Shaping a nanobody against a general stress protein

A glutamate on one of the target's helices sits at the centre of a web of hydrogen bonds from the starting nanobody's CDR2 loop. The target is a general stress protein with an FMN-binding split barrel domain, from Hyphomicrobiales. Every structure and every effect on binding described here is computed, not measured.

Target sequence: MDEKTTAGAVDHVWEMMDAIRTCMLVTKQGLTLRARPMHAFPSREENCVWFLSDRRGHKDEELPHDPQSALVFSDKTGRDFLSLSGESEVIEDRARIDQLWNDAAAVWWPQGRNDPNIQVLRFLPEQAEYWDGPSSSILVGLRLAAARLAGRPPELGENRKVPLD

Starting nanobody (VHH): EVQLVESGGGLVQPGGSLRLSCAASGFDISSYTMGWFRQAPGQEREFVAAISSGGRYTDYSDSAEGRFTISRDNAKNTVYLQMNSLKPEDTGVYFCARRRQGYPPDSYDVWGQGTQVTVSS

The two are predicted to dock like this:
Amino acid sequence: MDEKTTAGAVDHVWEMMDAIRTCMLVTKQGLTLRARPMHAFPSREENCVWFLSDRRGHKDEELPHDPQSALVFSDKTGRDFLSLSGESEVIEDRARIDQLWNDAAAVWWPQGRNDPNIQVLRFLPEQAEYWDGPSSSILVGLRLAAARLAGRPPELGENRKVPLD
Amino acid sequence: EVQLVESGGGLVQPGGSLRLSCAASGFDISSYTMGWFRQAPGQEREFVAAISSGGRYTDYSDSAEGRFTISRDNAKNTVYLQMNSLKPEDTGVYFCARRRQGYPPDSYDVWGQGTQVTVSS
């Protein structure tokens, strides 16, 4: 597969998320950034990433004010890195909880799928960047970007090679 | 109906090789991480290898690393396990599986019937 084509780069981003799955979700809290580990459930068909999250982490109070967020993935070998910029939202969706739930998740929620602390979080990726060697990365557009993204964000489906400093 | 069918097992001498195949029907493997597991008599099923949907990322158990290679041919809807330098402790039933996209991570929701691998002198 030619990784440098537009389709190949988008495919690569989604494959990375599915292969690594554990990431740090970075959110804004006032003037500061907070990060925590999350188990990602990427949905390419819906162009989003789903999470089960615990209400006691208070993301339902923080995200409506500052939905800008990032996902950061690093594989277990320390060779593959992926950063996504986008927006996150807490979703009240019991059907999605049931879809994502597995009985082994009772380790995190012993009361089961009906635990009132379970929330669904949806991340809408706008832009992704993964590293293609020691001196460059590949920047990929995944959604029409808000003007707030720095530099010249890629258009939907566009990719370009970015030299590292 | 969603189905996985393994083949390619058999009897082999220590140091020999086998190639297992897993044919999927009723779904497209190109959307899924696929894995191989094995089970020796009286033991629990154990992870052997996994391969990401596009084939870029692989993972192996400690016992498989360096000897086994997982691969996929999405056009044929098939996953493979090349097993080299086989040892008697590799004996067991080998299962192909589709990784579930739910909690917990690394759970599998579709399983084949298995193919027997026996390594004996």

Numbering runs sequentially along each chain rather than by an antibody scheme, which makes that glutamate E15. Nearby, target D18 meets binder T33 of CDR1 and R99 of CDR3, while binder Y103 lies against target H39, F41 and L52. Each mutant is made from, and compared with, the best design so far, called the parent.

1. Is S52→N positive, negative or null for affinity? Result: strongly negative, by prediction. In the parent, binder S52 of CDR2 rests against target E15 and hydrogen-bonds to it. With asparagine, no reliable binding arrangement emerges. Asparagine can also donate a hydrogen bond, so its greater size or different geometry may be the trouble.

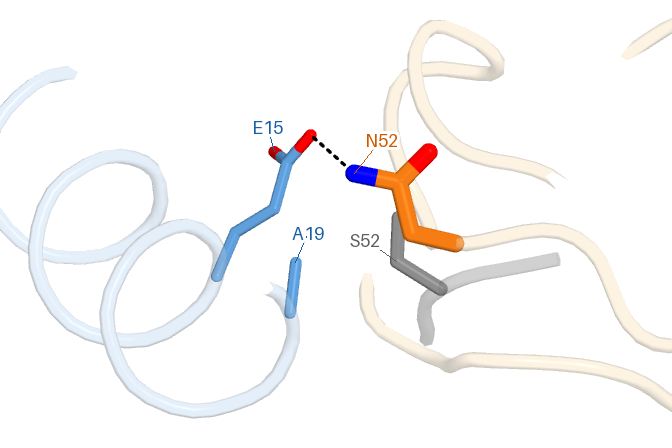
S52→N near target E15 and A19, with the old side chain in gray, the new one in orange and target residues in blue. The close-ups each come from a single predicted structure, whose polar contacts are dashed; some don't hold up in repeat predictions, and the text doesn't count them.

2. Could you tell whether S53→R improves affinity? Result: no, predicted affinity drops sharply. Binder S53 only grazes target E15, yet the mutant cannot be placed on the target with confidence. The old contact does not explain so large a loss, but nearby acids are evidently no guarantee that arginine will suit.

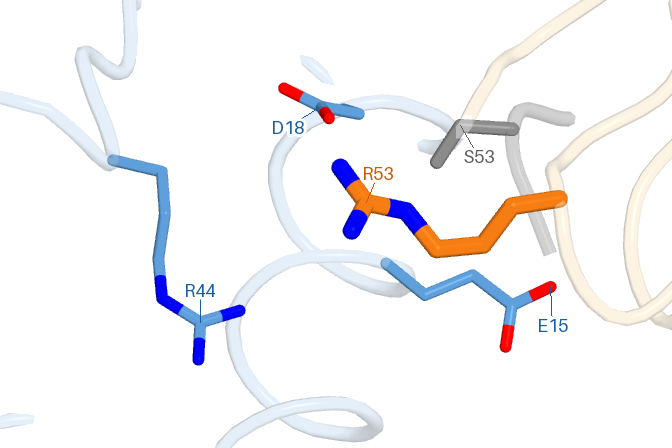
S53→R with target E15, D18 and R44.

3. If we introduce R99→M, should the binder improve? Result: no, expect a decline. Binder R99 forms a salt bridge with target D18 and hydrogen-bonds to its backbone, though it lies against the like-charged target R21. Methionine merely brushes R21. The binder shifts, its P105 reaching target L100 and its T33 losing the bond to D18. Pairing with the acid seems to outweigh any repulsion from R21.

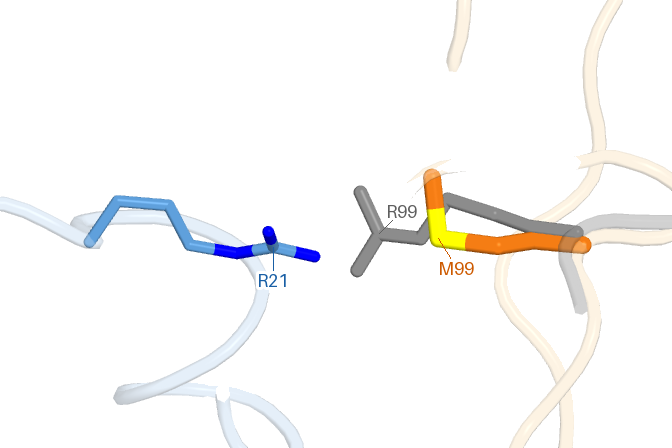
R99→M beside target R21, with the old binder laid onto the new pose.

4. What is the impact of S52→R + S53→R on binding strength? Result: computed binding strength decreases greatly. The parent's serines both sit by target E15, with S52 supplying a hydrogen bond, and the mutant has no dependable pose. Two long side chains may crowd a turn that holds E15 close to its backbone.

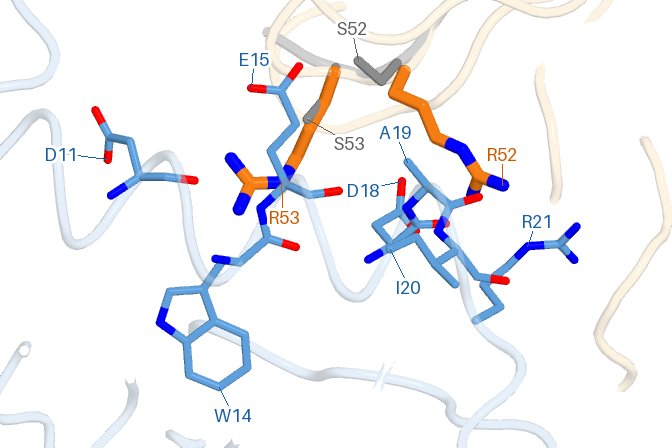
S52→R + S53→R laid onto the parent's pose, near target D11, W14, E15 and D18.

5. How should T33→V + D59→I rank against the parent? Result: far below it in predicted binding. Binder T33 hydrogen-bonds to target D18, and binder D59 of CDR2 forms a salt bridge with target K76. Hydrocarbon side chains can do neither, and no convincing complex is found. Either replacement, or both, could be responsible.

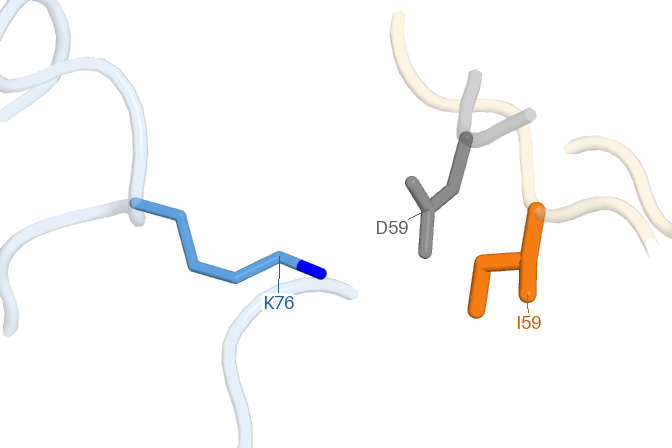
D59→I beside target K76.

6. Claim: D28→T + R100→F makes a better binder. Agree or disagree? Result: agree, it is predicted to bind better. Binder position 28 in CDR1 has no lasting target contact before or after. In CDR3, R100 only skims target Q99 and N102, whereas F100 packs against target L100, W101 and N102 and makes a backbone hydrogen bond to target R21. Binder P104 and P105 also gain contact with target A105 and W108, respectively. An aromatic ring plausibly suits this partly nonpolar loop, although neither replacement is tested alone. Both are carried forward in the new parent.

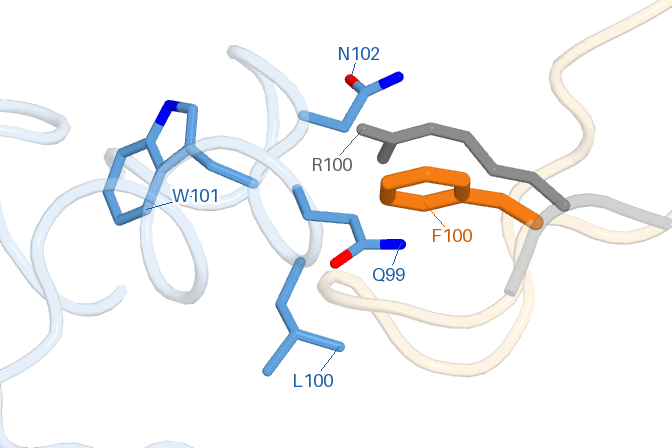
R100→F with target Q99, L100, W101 and N102.

7. Would you rate Y57→R + Y103→R positive, negative or null? Result: the prediction is strongly negative. Binder Y57 hydrogen-bonds to target H12 and covers E15, M16 and A19. Binder Y103 nestles among target H39, F41, F51 and L52, while its backbone pairs with target L100 and N102. The mutant finds no settled position, perhaps because flexible, charged side chains replace rings on two partly hydrophobic surfaces.

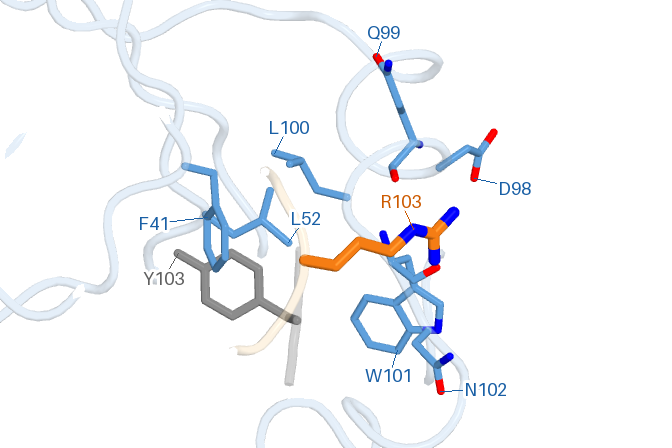
Y103→R laid onto the parent's pose, near target F41, L52, L100 and N102.

8. Can you say whether R99→L + G102→P improves affinity? Result: no, modelled affinity falls steeply. Leucine cannot keep binder R99's salt bridge to target D18. Proline restricts the CDR3 backbone where glycine lightly touches target F41 and L100. Both are plausible costs, but with no trustworthy pose and two replacements at once, they cannot be separated.

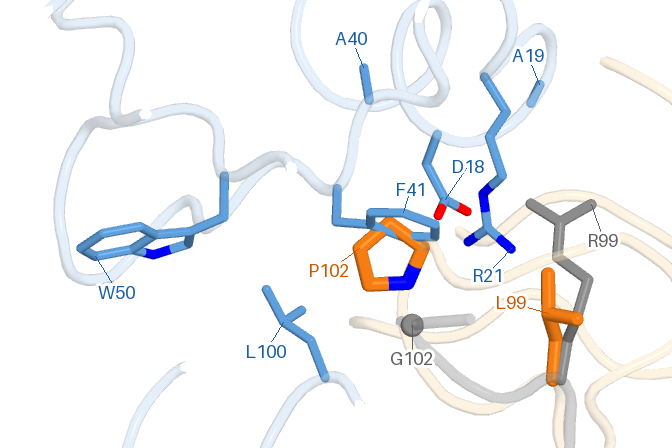
R99→L + G102→P laid onto the parent's pose, near target D18, R21, F41 and L100.

9. Should we expect Q101→M + G102→I to improve the binder? Result: no, expect a large decline. Both original CDR3 residues make only glancing contacts, including with target F41 and L100. M101 now leans on target D18, while I102 still scarcely touches the target. The pose moves: binder R56 gains target D80 and D132, but binder Y57 loses its bond to target H12, and binder F100 leaves target L100 and W101. The added bulk may displace useful packing.

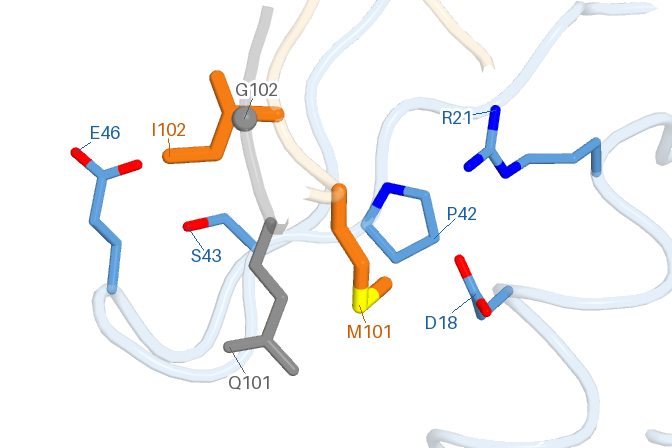
Q101→M + G102→I near target D18, R21, P42 and S43, with the old binder laid onto the new pose.

10. What does Q101→F do to binding strength? Result: predicted strength decreases greatly. Where glutamine brushes target R21, F41 and L100, the ring presses against F41, P42, S43 and L100. Meanwhile, binder P105 loses a backbone hydrogen bond to target R21. That loss may contribute, and the extra packing apparently does not make up for it.

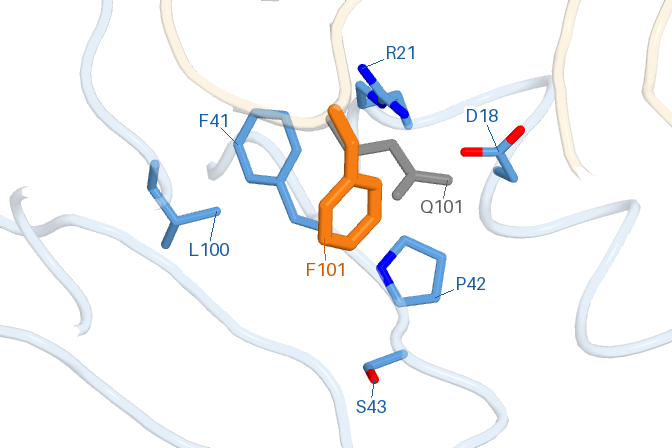
Q101→F with target R21, F41, P42, S43 and L100.

11. Where does Y57→R + G102→A rank against the parent? Result: far below it in computed binding. The mutant removes the binder's ring from target E15, M16 and A19 and adds a methyl group near target F41 and L100, and its placement becomes uncertain. Y57→R is shared with mutant 7, which makes it a suspect without clearing the alanine.

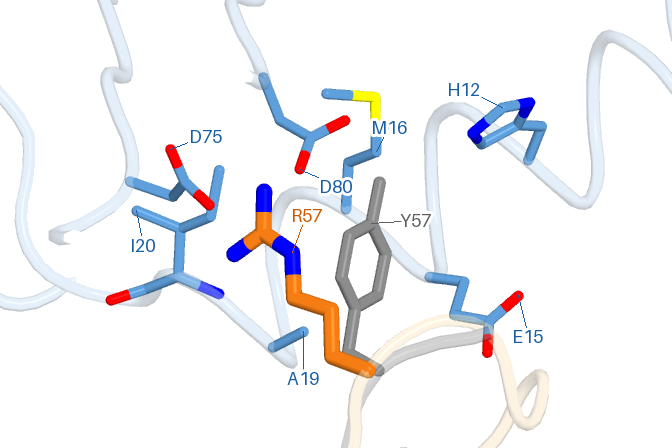
Y57→R laid onto the parent's pose, near target H12, E15, M16, A19 and D80.

12. Claim: R56→Y + G102→F binds better than the parent. Do you agree? Result: disagree; it is predicted to bind far worse. Binder R56 of CDR2 lies along target H12 and E15 and bonds to E15 through its backbone, while binder G102 is just within reach of target F41 and L100. With large rings at both positions, no credible pose remains to show which is at fault.

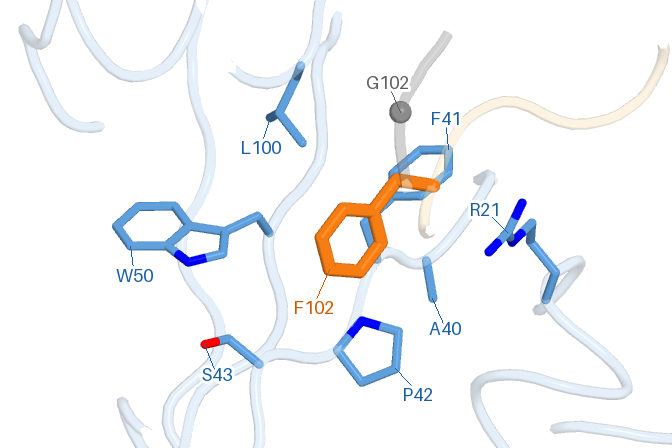
G102→F laid onto the parent's pose, near target F41, P42, W50 and L100.

13. Is Y103→F positive, negative or null for affinity? Result: most likely null, as computed, so the parent stays. Losing the hydroxyl removes hydrogen bonds to the backbone of target H39 and L52. The ring still sits against H39, F41 and L52, now also meeting target A105, W108 and W109, and the backbone pairing survives. Binder P105 loses contact with W108. The hydroxyl appears dispensable, or else new packing offsets its loss.

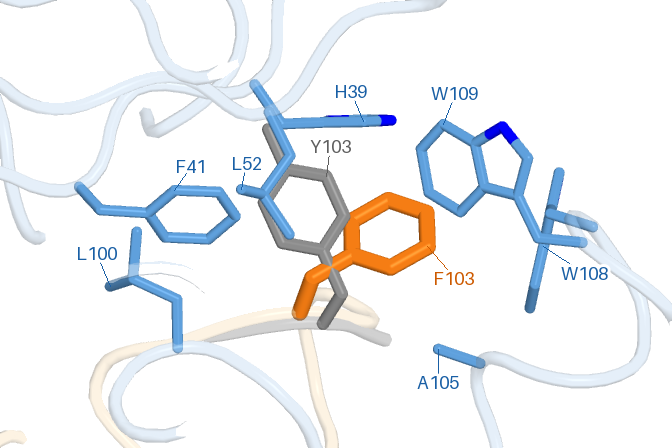
Y103→F with target H39, F41, L52, W108 and W109.

14. Could you tell whether G102→F alone improves affinity? Result: no, predicted affinity drops a long way. Glycine's faint contacts give way to packing against target S43, Q99 and L100, and the binder shifts. Its R56 trades target H12 for D80 and D132, its Y57 loses the bond to H12, and its F100 leaves target L100. The resemblance to mutant 9 suggests that the loop needs glycine's small size or flexibility.

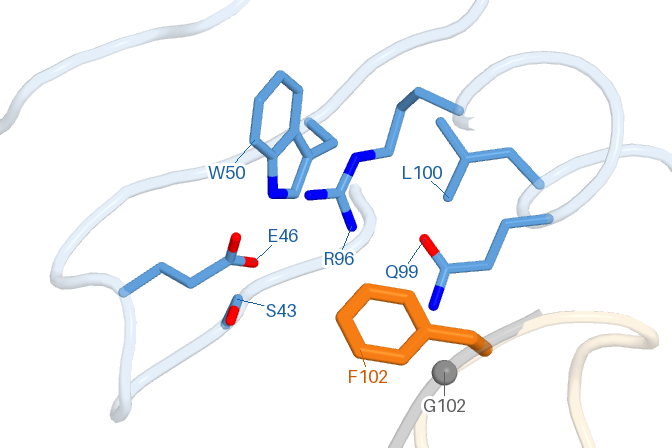
G102→F near target S43, Q99 and L100, with the old binder laid onto the new pose.

15. If we introduce P104→E, should the binder improve? Result: no, expect a steep decline. Binder P104 rests on target N102, A104, A105 and W108, whereas the glutamate mutant gives no well-defined complex. Proline probably both shapes CDR3 and suits this largely nonpolar patch, where burying a charge would be costly.

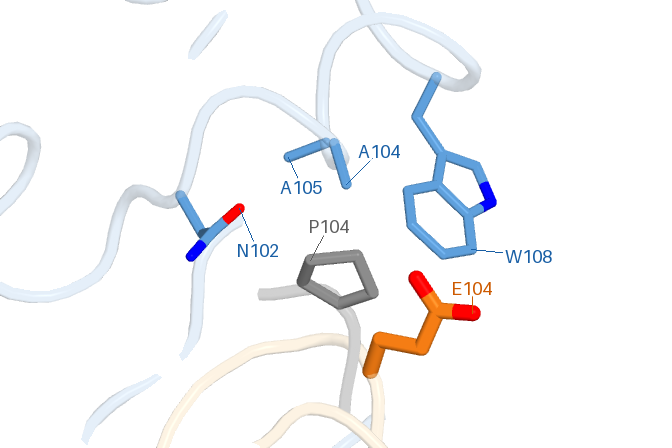
P104→E laid onto the parent's pose, near target N102, A104, A105 and W108.

16. How does S52→Y + R99→E affect binding strength? Result: modelled strength decreases greatly. A bulky ring replaces the binder serine that bonds to target E15, and an acid replaces the arginine paired with target D18. No reliable pose is found. Crowding and charge repulsion are likely causes, in keeping with the single replacements in mutants 1 and 3.

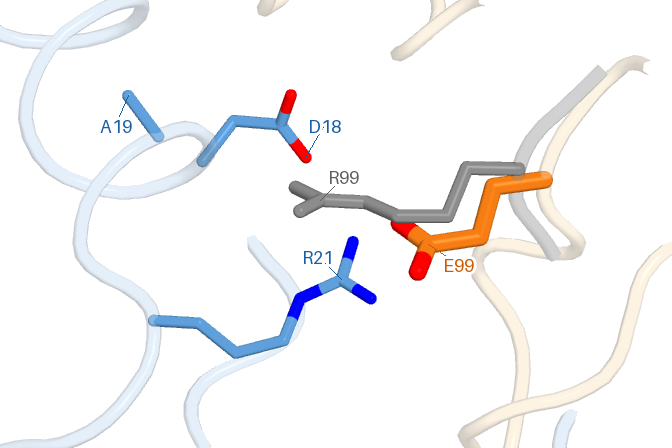
R99→E laid onto the parent's pose, near target D18, A19 and R21.

17. How should Y103→A rank against the parent? Result: above it in predicted binding, so it becomes the new parent. Tyrosine's contacts around target H39, F41 and L52 disappear, and alanine instead makes a backbone hydrogen bond to target R21. The binder resettles, its Y32 bonding to target E45 and its R56 to target D80 and the backbone of D132. Binder R56 and Y57 let go of target H12, and binder F100 of target L100. Much of this exchange also occurs in mutants 9 and 14, so the R56 contacts alone cannot explain the gain. Removing the ring may let CDR3 find a better seat.

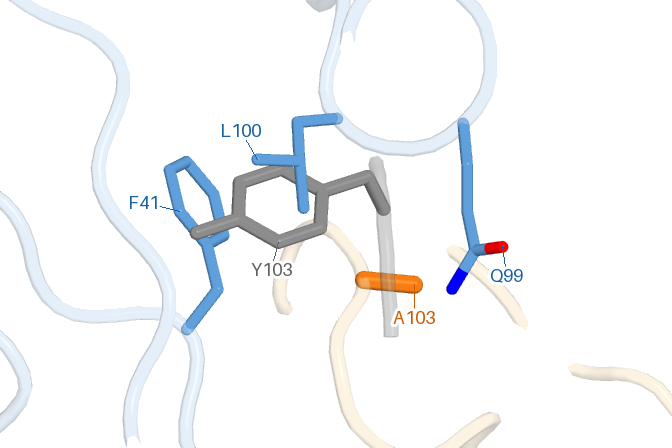
Y103→A near target F41, Q99 and L100, with the old binder laid onto the new pose.

18. Claim: on this parent, Q101→F makes a better binder. Agree or disagree? Result: disagree; it is predicted to bind far worse. Binder Q101 now lies against target E45 and hydrogen-bonds to the backbone of R44 and E45, whereas phenylalanine only packs against R44. Binder Y32 also loses its bond to target E45, binder F100 its packing with target Q99, and binder G102 its backbone pairing with target P42. The glutamine's amide seems to hold its neighbours in place.

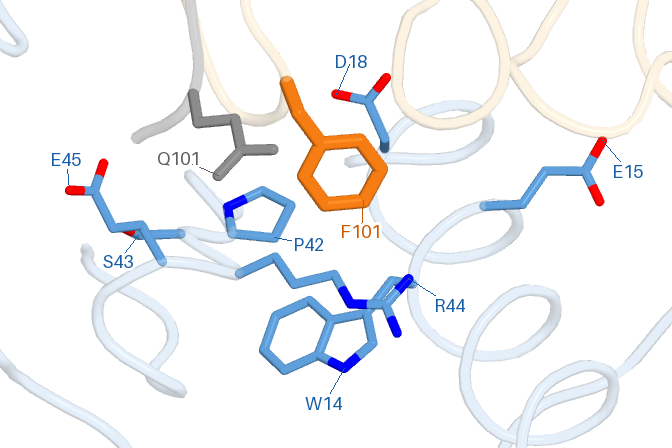
Q101→F with target P42, S43, R44 and E45.

The best design overall is mutant 17, which carries D28→T + R100→F + Y103→A and is predicted to bind far better than the starting nanobody, with a confidently modelled interface.

Final sequence: EVQLVESGGGLVQPGGSLRLSCAASGFTISSYTMGWFRQAPGQEREFVAAISSGGRYTDYSDSAEGRFTISRDNAKNTVYLQMNSLKPEDTGVYFCARRFQGAPPDSYDVWGQGTQVTVSS

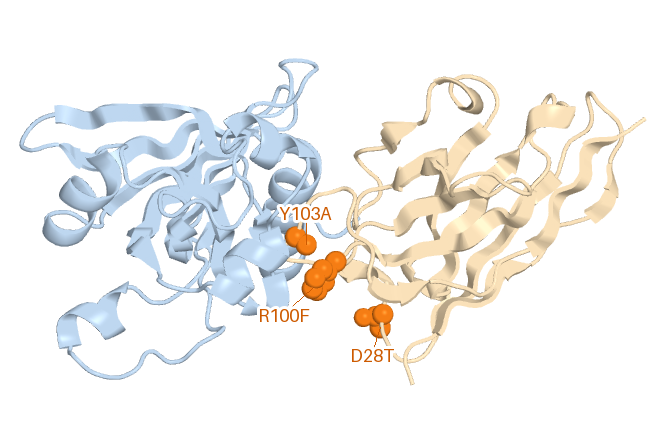
The whole final complex, with the target in pale blue, the binder in pale orange and the side chains of D28→T + R100→F + Y103→A as orange spheres.

What does this target want from a binder? Along its acidic helix, the predictions favor closely fitted polar partners. Target E15 takes the small hydroxyl of binder S52 and the backbone of G54, G55 and R56, while target D18 takes binder T33 and the positive charge of R99. Binder Y57 lays a ring across the helix and joins R56 in engaging target D80, though T33, R56 and Y57 are each tested only in paired replacements.

In the binder's CDR3, the predictions favor phenylalanine at 100 (introduced together with T28), a hydrogen-bonding glutamine at 101, glycine at 102 and proline at 104. In the final pose, Q101 and CDR1's Y32 hold target E45, G102 pairs with the backbone of target P42, and P104 covers target F41, L100 and N102. At binder position 103, alanine is favored over the aromatic rings tried, however well packed they look.

The predictions argue against larger side chains at binder positions 52, 53 and 102, loss of the positive charge at 99, phenylalanine at 101 and an acid at 104. They favor judging a replacement by what happens to the whole interface, since a side chain can gain contacts while its neighbours lose theirs.